Scientist: The target is the molybdopterin synthase sulfur carrier subunit from Planctomycetota, possibly just one domain of it.
Target sequence: MGRVADEGIMLQVKLFAQARQLAGSTQIELPWSDGQNVSRLKTELGQRCPALVPLIPSLLVAINNVYAANEAEIRCSDEVACFPPVSGG
Starting nanobody, numbered straight along the chain: EVQLQASGGGLVQAGGSLRLSCAASGSGISPDLWAWYRQSPGKERELVAKSVGGTTTYADSVKGRFTISNDAAKNTVDLQMNSLKPEDTAVYYCNAEVIIRYGGRVDIYDVWGQGTQVTVSS

Predicted starting complex, target first:
């Protein structure tokens, strides 16, 4: 959280490696609401940045430096990072 | 603890070549992504070249003239810049991402080098 959000609470989503390349940015801001999870985050990423859509099925998500499953809850204060699997696979 | 040190900038005439090199200190790291960015006065910093998993990507303005290459053994990335034009004049920055994955955890480092000036005279 680093700035005032015009439409409520904003979640900063950091993008690394191929995700950063496809998005053309190191991070994306997404609206946060109670009940946010990794699955919904991935859907919203694809809507905000269509270039990421081909990567989303394999996209890995870490919450506070811990890998997170699609059902994992995302709280408004969490640090969220997205990146692809290890290259060469 | 990880630092990037870039070198190779300078003044060159249009049509000339320069080779930028960037080395990561603290041997034993292996970045998942290497990139070169540049910034001209009054403009936003732009991606010049990127290497991710052996796949290279270039800005349209430099395709066919610039080549990014990395050497995992030396922990370096180079940018060979040929057929230089005055519009290539900028401060060039190297960037690396290191993603350390172990168990159920991940540590992510985004590291930037100091800029190096490239000036192309007509």
């Amino acid at each position: 959280m680093g700035r005032v959000a015009d439409e409520g609470i904003m979640l900063q989503v950091k993008l690394f490696a191929q995700a950063r390349q496809l998005a053309g940015s190191t991070q994306i801001e997404l609206p946060w609401s109670d009940g946010q999870n990794v699955s919904r985050l991935k859907t919203e990423l694809g809507q905000r940045c269509p270039a990421l859509v081909p990567l989303i099925p394999s996209l890995l998500v870490a919450i506070n430096n811990v890998y997170a499953a699609n059902e994992a809850e995302i709280r408004c204060s969490d640090e969220v990072a997205c990146f692809p699997p290890v290259s060469g696979g | 603890e990880v630092q990037l040190q870039a070198s190779g900038g300078g003044l060159v005439q249009a049509g000339g070549s320069l080779r930028l090199s960037c080395a990561a200190s603290g041997s034993g790291i292996s970045p998942d992504l290497w990139a070169w960015y540049r910034q001209s006065p009054g403009k936003e910093r732009e991606l010049v070249a990127k290497s991710v998993g052996g796949t290279t990507t270039y800005a349209d303005s430099v395709k066919g003239r610039f080549t990014i290459s990395n050497d995992a053994a030396k922990n370096t990335v180079d940018l060979q810049m040929n057929s230089l034009k005055p519009e290539d004049t900028a401060v060039y920055y190297c960037n690396a991402e290191v993603i350390i994955r172990y168990g159920g955890r991940v540590d992510i480092y985004d590291v930037w080098g100091q800029g190096t000036q490239v000036t192309v005279s007509s």
Structures and binding changes alike are computed here, the changes coming from how favorably a structure prediction model rates each variant's interface, and nothing has been measured. Is I108L, in CDR3, expected to increase the affinity of the binder for the target?

Colleague: Yes, an increase is expected, and I108L becomes the best design so far. Binder Ile108 packs against target Phe16 and Phe83, and Leu108 packs against the same pair. Both side chains are greasy and equal in size, so either should suit those aromatic rings. The contacts don't show why leucine comes out ahead.

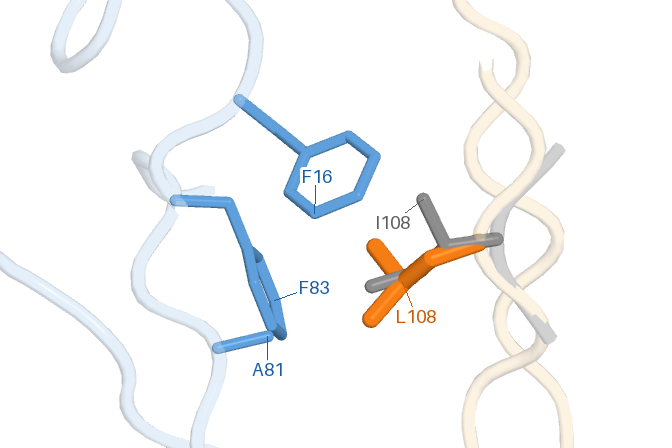
Close-up of I108L, with the old side chain in gray, the new one in orange and target residues Phe16, Ala81 and Phe83 in blue. In every panel, a dashed line is a polar contact in that particular model; the text follows the consensus of the predictions, so the two can differ.

Scientist: If we swap in the R101E variant, also in CDR3, does the binder hold onto the target any differently?

Colleague: Yes, it is predicted to lose hold badly, so I108L remains the best design. The side chain of Arg101 hydrogen-bonds to the backbone of target Pro84 and packs against Pro85 and Val86. With Glu101 the model finds no placement it trusts. That leaves no new contacts to compare, and the cause stays open.

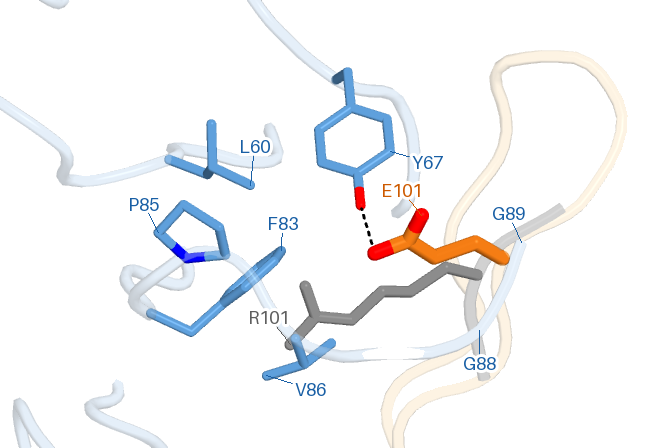
Close-up of R101E, with target residues including Tyr67, Phe83, Pro85 and Val86.

Scientist: I hope you don't mind my asking, but does E97L/R105E, two CDR3 mutations, reduce how well the binder holds onto the target?

Colleague: Yes, the hold is predicted to be greatly reduced, and the best design is unchanged. Glu97 forms a salt bridge with target Arg20, hydrogen-bonds through its side chain to the backbone of Ala17, and packs against Phe16 and Arg20. Arg105 packs against target Val66. The variant yields no reliable pose. Leucine has no charge to offer Arg20, which probably hurts, but the two mutations aren't separated.

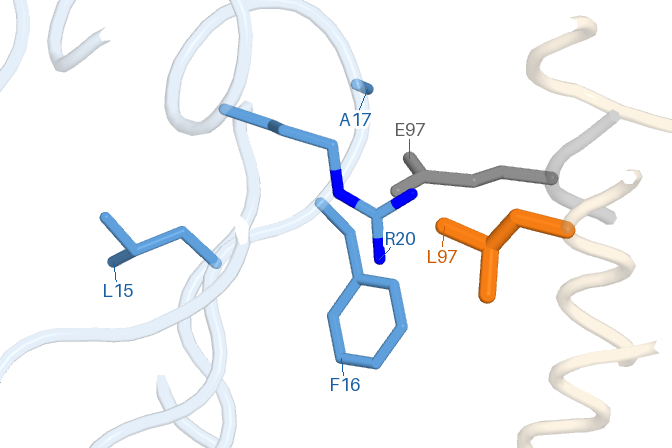
Close-up of E97L, with target residues Leu15, Phe16, Ala17 and Arg20.

Scientist: Back to position 101: is R101F expected to increase the affinity?

Colleague: No; a large decrease is expected, and I108L still leads. Arg101 has the same contacts to lose as before, with target Pro84, Pro85 and Val86. Phenylalanine is greasy enough for the prolines and valine but has neither the charge nor the hydrogen-bonding group of arginine. That may matter, though without a dependable pose it can't be checked.

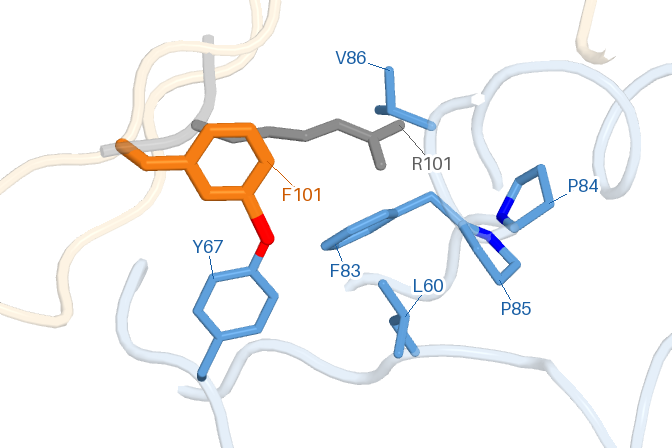
Close-up of R101F, with target residues including Tyr67, Pro84, Pro85 and Val86.

Scientist: If we swap in the E97M/Y109V variant, does the binder hold on any differently?

Colleague: Yes, it is predicted to lose much of its hold, so the best design stays put. Glu97 brings its salt bridge to target Arg20 and its hydrogen bond to the Ala17 backbone, while Tyr109, near the end of CDR3, only grazes Phe16. No credible pose emerges. Methionine is uncharged, so the lost pairing with Arg20 is a likely factor, but Y109V could contribute too.

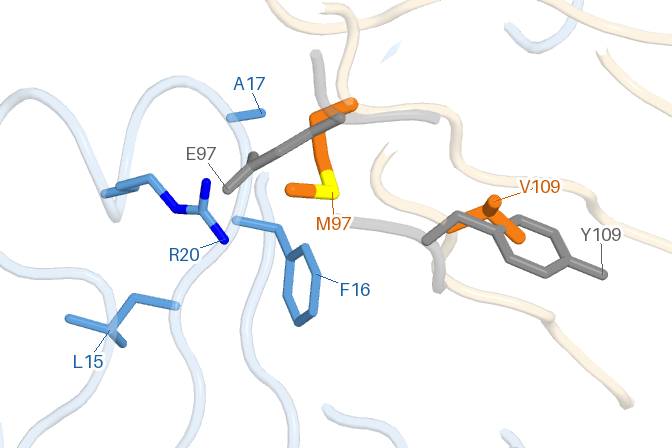
Close-up of E97M/Y109V, with target residues Leu15, Phe16, Ala17 and Arg20.

Scientist: Does A35P/L108S, one mutation in CDR1 and one in CDR3, reduce the hold?

Colleague: Yes, the hold is predicted to drop sharply, and I108L is kept. Ala35 makes only slight contact with target Arg20, whereas Leu108 packs against Phe16 and Phe83. Serine is small and polar, a poor match for two aromatic rings. Proline could also disturb the binder's own backbone. The model commits to no pose, so the blame can't be divided.

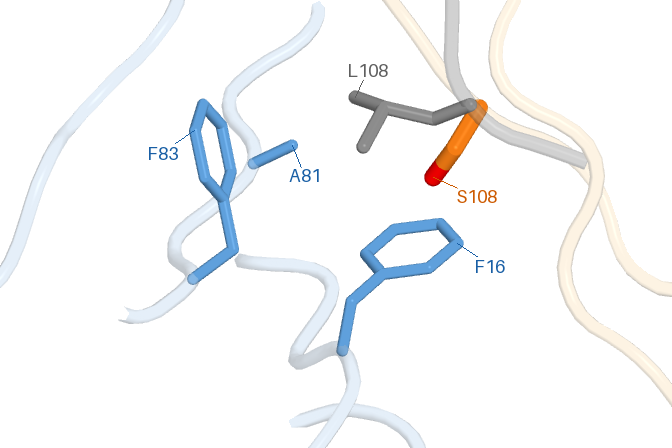
Close-up of L108S, with the variant laid onto the earlier design's pose, beside target residues Phe16, Ala81 and Phe83.

Scientist: Is Y109P on its own expected to increase the affinity?

Colleague: No; no change is expected, and the best design isn't replaced. Tyr109 has little contact to lose, and Pro109 has none that lasts. Around it, binder Asp32 gains a salt bridge with target Arg20, a side-chain hydrogen bond to the Ala17 backbone and packing on Phe16. Meanwhile Tyr37 and Asn95 lose their hydrogen bonds to Arg20, and Glu97 loses its packing on Phe16. These gains and losses may roughly cancel.

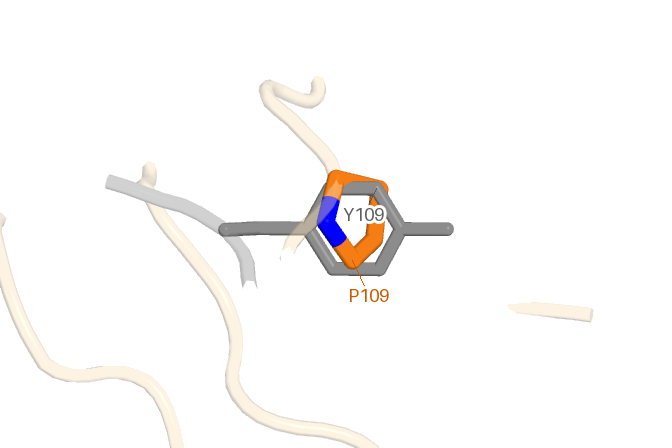
Close-up of Y109P, where no target residue is close enough to be drawn.

Scientist: If we swap in the N95E/E97R variant, does the binder hold on any differently?

Colleague: Yes, it is predicted to hold on far less well, so I108L carries on. Asn95 hydrogen-bonds to target Arg20, and Glu97 forms the salt bridge with that same residue. Arg97 would set positive against positive, which likely repels. Glu95 adds a negative charge nearby, but evidently not one that rescues the variant, for which no pose is convincing.

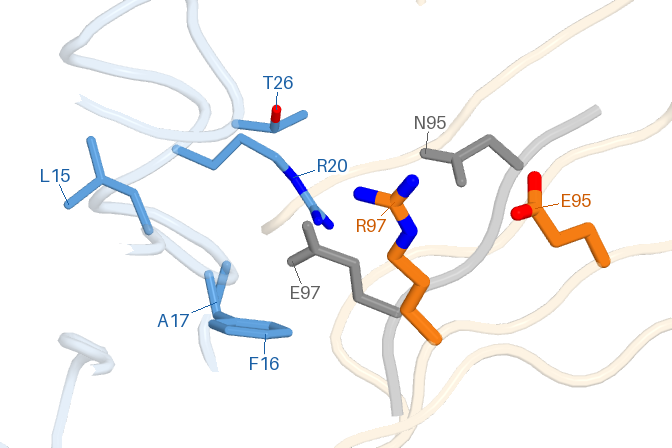
Close-up of N95E/E97R, with target residues Leu15, Phe16, Ala17, Arg20 and Thr26.

Scientist: Does V106I/D110G, again in CDR3, reduce the hold?

Colleague: Yes, a severe reduction is predicted, and the best design stands. Val106 shares a backbone-to-backbone hydrogen bond with target Asn65, makes another from its backbone to that residue, and packs against Asn65, Tyr67 and Phe83. Asp110 forms a salt bridge with Arg20. Glycine has no side chain to keep that bridge, a plausible cost. Isoleucine's extra bulk may also matter, but the pose is too uncertain to tell.

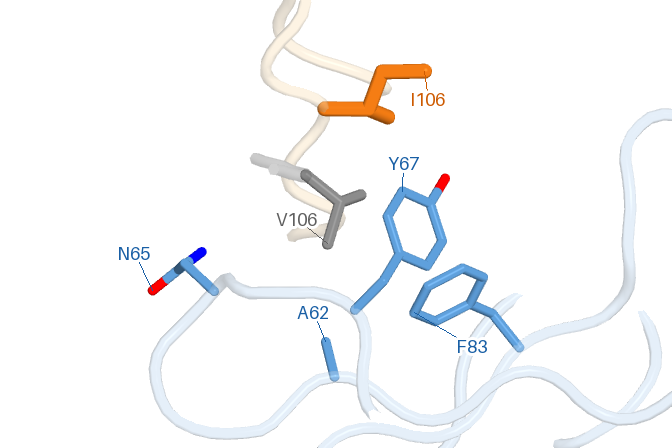
Close-up of V106I, with the variant laid onto the earlier design's pose, beside target residues Ala62, Asn65, Tyr67 and Phe83.

Scientist: Is I99W/D110Q expected to increase the affinity?

Colleague: No; a large decrease is expected, leaving I108L in place. Ile99 packs against target Phe16 and Phe83, and Asp110 holds its salt bridge with Arg20. Glutamine is polar but uncharged, so that bridge can't form. Tryptophan is much larger than isoleucine and may not fit. With no trustworthy pose, neither mutation can be singled out.

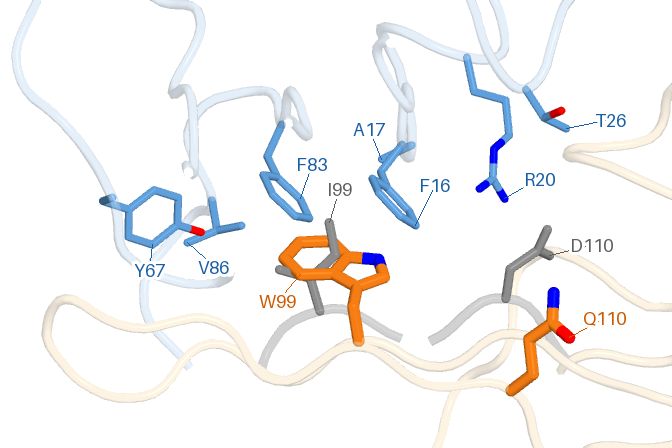
Close-up of I99W/D110Q, with target residues including Phe16, Arg20, Tyr67, Phe83 and Val86.

Scientist: If we swap in K50G/R101E, pairing a CDR2 mutation with one in CDR3, does the binder hold on any differently?

Colleague: Yes, it is predicted to hold on far better, and both mutations join I108L in the best design so far. Lys50 packs against target Gln21, and Gly50 hardly reaches it, while Thr57 now packs there. Glu101 gives up arginine's contacts with Pro84, Pro85 and Val86, and instead hydrogen-bonds to Tyr67 and packs on it. Leu33 loses its packing on Arg20. R101E alone is predicted to do far worse, so the glutamate seems to depend on K50G, but the contacts don't show how.

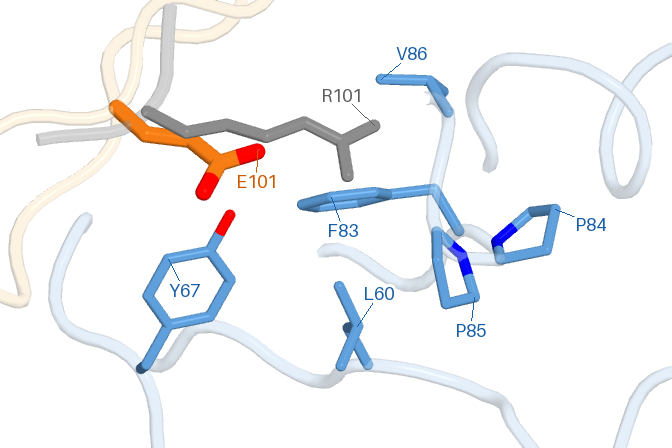
Close-up of R101E in the K50G/R101E variant, with target residues including Tyr67, Pro84, Pro85 and Val86.

Scientist: Does L108I, which puts the original residue back, reduce the hold?

Colleague: No, the hold is predicted to be unaffected, so Leu108 is kept. Isoleucine packs against target Phe16 and Phe83 just as leucine does, and Asp110 gains packing on Phe16. The earlier advantage of leucine doesn't show up in this background, so the preference between these two greasy side chains looks weak or dependent on its surroundings.

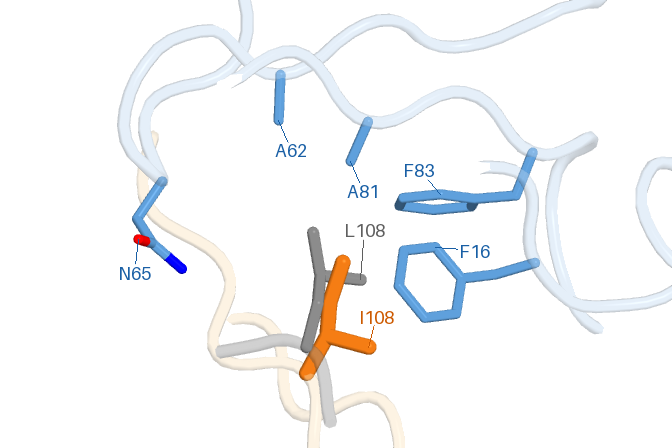
Close-up of L108I, with target residues Phe16, Ala62, Asn65, Ala81 and Phe83.

Scientist: Is I99L/D110Y expected to increase the affinity?

Colleague: No; a large decrease is expected, and the best design is unchanged. Ile99 packs against target Phe16 and Phe83, but Leu99 only skims Val86. Tyr110 loses the salt bridge with Arg20, yet hydrogen-bonds to the backbone of Leu15 and Thr26 and packs against Phe16, Arg20 and Thr26. Those new contacts apparently don't make up for the lost charge pairing and the lost packing, whose shares can't be separated.

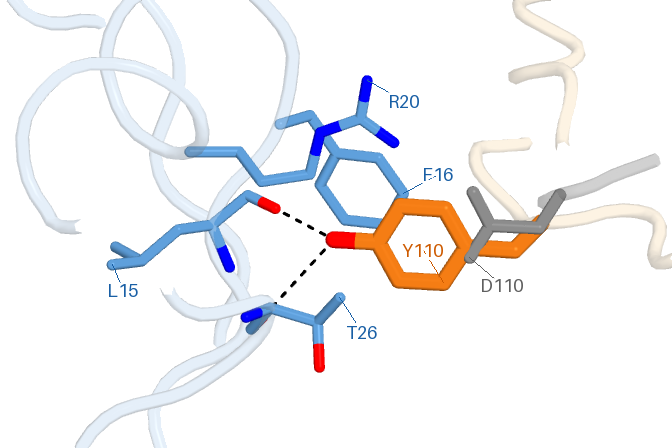
Close-up of D110Y, with target residues Leu15, Phe16, Arg20 and Thr26.

Scientist: If we swap in the L33I/T57N variant, with mutations in CDR1 and CDR2, does the binder hold on any differently?

Colleague: Yes, it is predicted to hold on better, and both mutations are carried forward. Ile33 packs against target Ala17 as Leu33 does, and Asn57 packs against Gln21 as Thr57 does. The one gain is a hydrogen bond from the backbone of binder Ser51 to Gln21. That may help, but neither mutation can claim it.

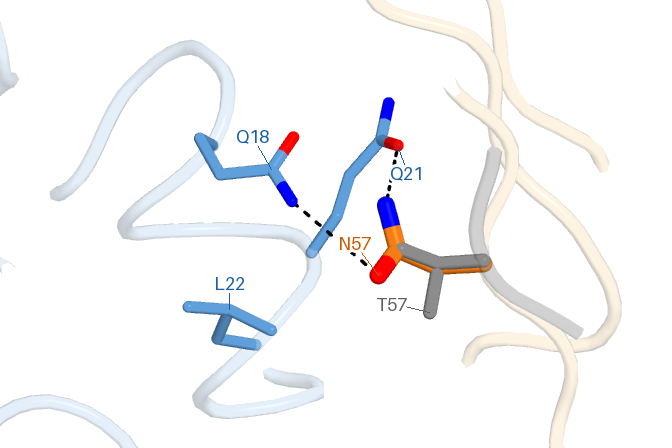
Close-up of T57N, with target residues Gln18, Gln21 and Leu22.

Scientist: Does N57G/L108S reduce the hold?

Colleague: Yes, the hold is predicted to be much weaker, so the best design keeps Asn57 and Leu108. Asn57 packs against target Gln21, and Leu108 against Phe16 and Phe83. Glycine has no side chain to pack with, and serine is too small and polar to replace leucine on the aromatics. Either loss could hurt, and the model gives no firm pose to decide between them.

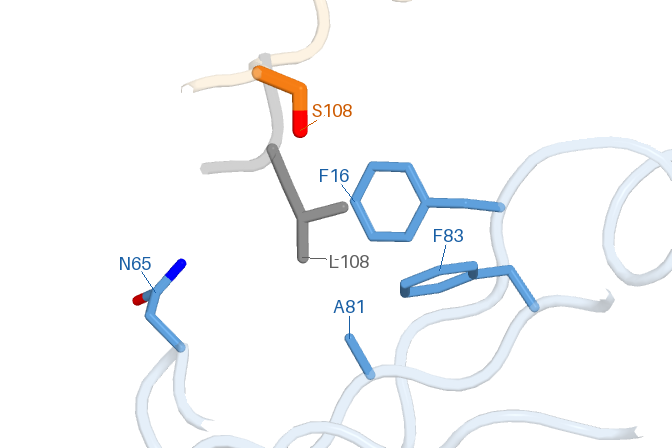
Close-up of L108S, with the variant laid onto the earlier design's pose, beside target residues Phe16, Asn65, Ala81 and Phe83.

Scientist: Is I33W/S51L expected to increase the affinity?

Colleague: No; a large decrease is expected, and the best design stays as it is. Trp33 actually packs more widely, on target Ala17, Phe83 and Val86, and Ile99 picks up Val86. But the backbone hydrogen bonds from Ser51 and Trp34 to Gln21 disappear, as does Glu97's packing on Arg20. The bulk of the new side chains may force those losses, though which one is responsible is unclear.

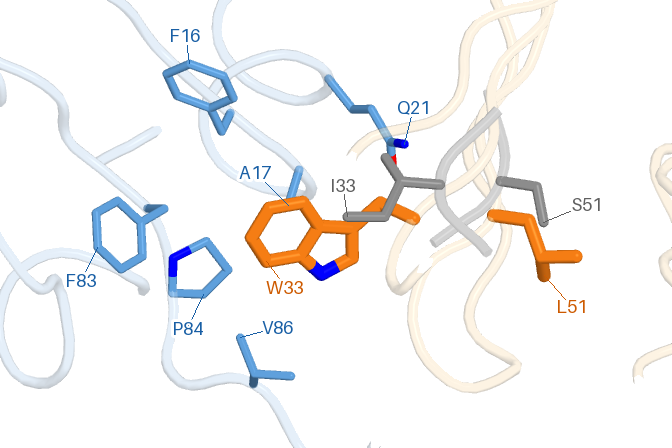
Close-up of I33W/S51L, with target residues including Ala17, Gln21, Phe83 and Val86.

Scientist: If we swap in the I99T variant, does the binder hold on any differently?

Colleague: Yes, it is predicted to lose some hold, so Ile99 stays. Ile99 packs against target Phe83, and Thr99 keeps no lasting contact with the target. Threonine is smaller and more polar, which probably suits that aromatic ring less. Here the mutation stands alone, so the loss belongs to it.

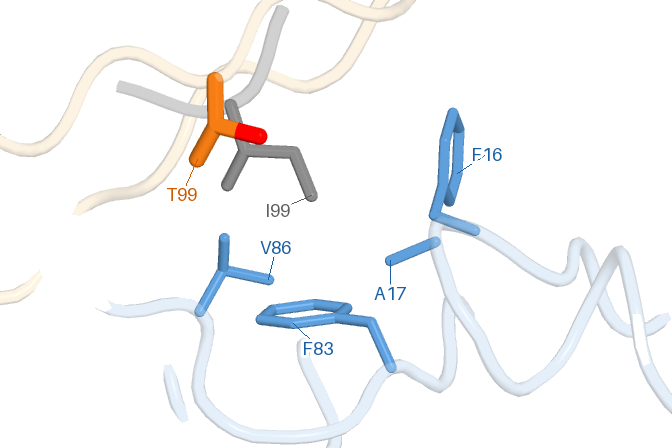
Close-up of I99T, with target residues Phe16, Ala17, Phe83 and Val86.

Scientist: Does V52Q/V106G, spanning CDR2 and CDR3, reduce the hold?

Colleague: Yes, a large reduction is predicted, and neither mutation is kept. Gln52 still packs against target Ala17 and adds a side-chain hydrogen bond to the Gln18 backbone, but loses Gln21. Gly106 keeps only the backbone-to-backbone bond with Asn65, shedding the packing on Asn65, Tyr67 and Phe83. Ser51's backbone bond to Gln21 goes too. Losing valine's greasy side chain is a likely cost, though V52Q may share the blame.

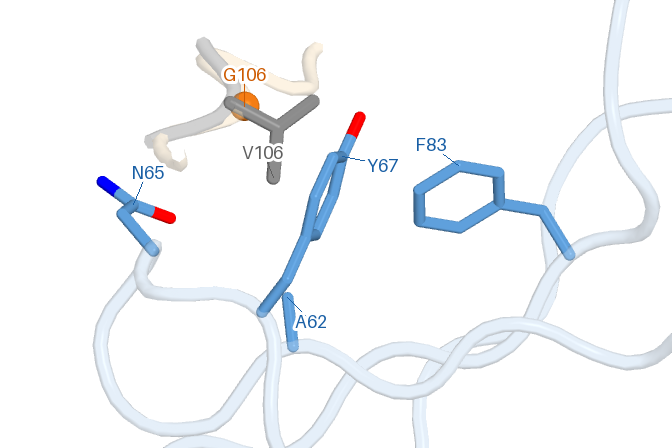
Close-up of V106G, with target residues Ala62, Asn65, Tyr67 and Phe83.

Scientist: Which design is the best overall, then?

Colleague: The one carrying L33I/K50G/T57N/R101E/I108L, predicted to bind far better than the starting nanobody.
Final sequence: EVQLQASGGGLVQAGGSLRLSCAASGSGISPDIWAWYRQSPGKERELVAGSVGGTTNYADSVKGRFTISNDAAKNTVDLQMNSLKPEDTAVYYCNAEVIIEYGGRVDLYDVWGQGTQVTVSS

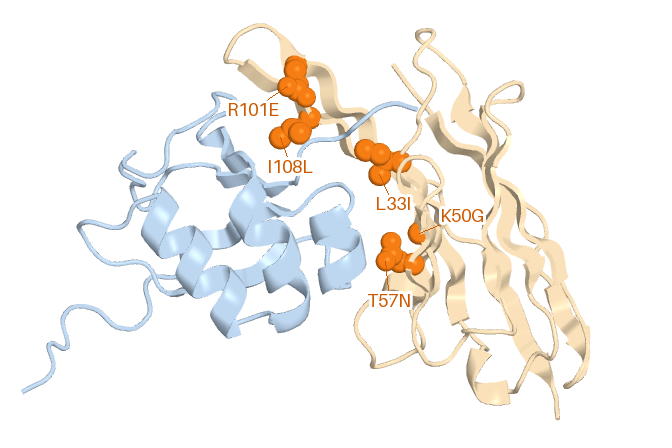
The whole final complex, with the target in pale blue, the binder in pale orange and the side chains that differ from the start as orange spheres.

Scientist: What does this target want from a binder?

Colleague: The predictions favor negative charge facing target Arg20, from Glu97 and Asp110 in CDR3. Every replacement tried at either position is predicted to do far worse, though always alongside a second mutation. They also favor greasy side chains against Phe16 and Phe83. Leucine or isoleucine serves at 108, while serine fails in both pairings tried. Isoleucine is best at 99, where threonine alone is worse and the pairs containing tryptophan or leucine fail. Val106 adds packing and backbone bonds at Asn65, and neither glycine nor isoleucine does well there, again in pairs.

On the Ala17 and Gln21 side, they favor a modest greasy residue at 33, asparagine or threonine at 57, and an intact backbone bond from Ser51. Bulk at 33 and 51 together is best avoided. Position 101 depends on context: glutamate reaches Tyr67 and is favored with Gly50, but not with Lys50, where arginine is better and phenylalanine fails. Position 109 matters little, at least when proline replaces tyrosine.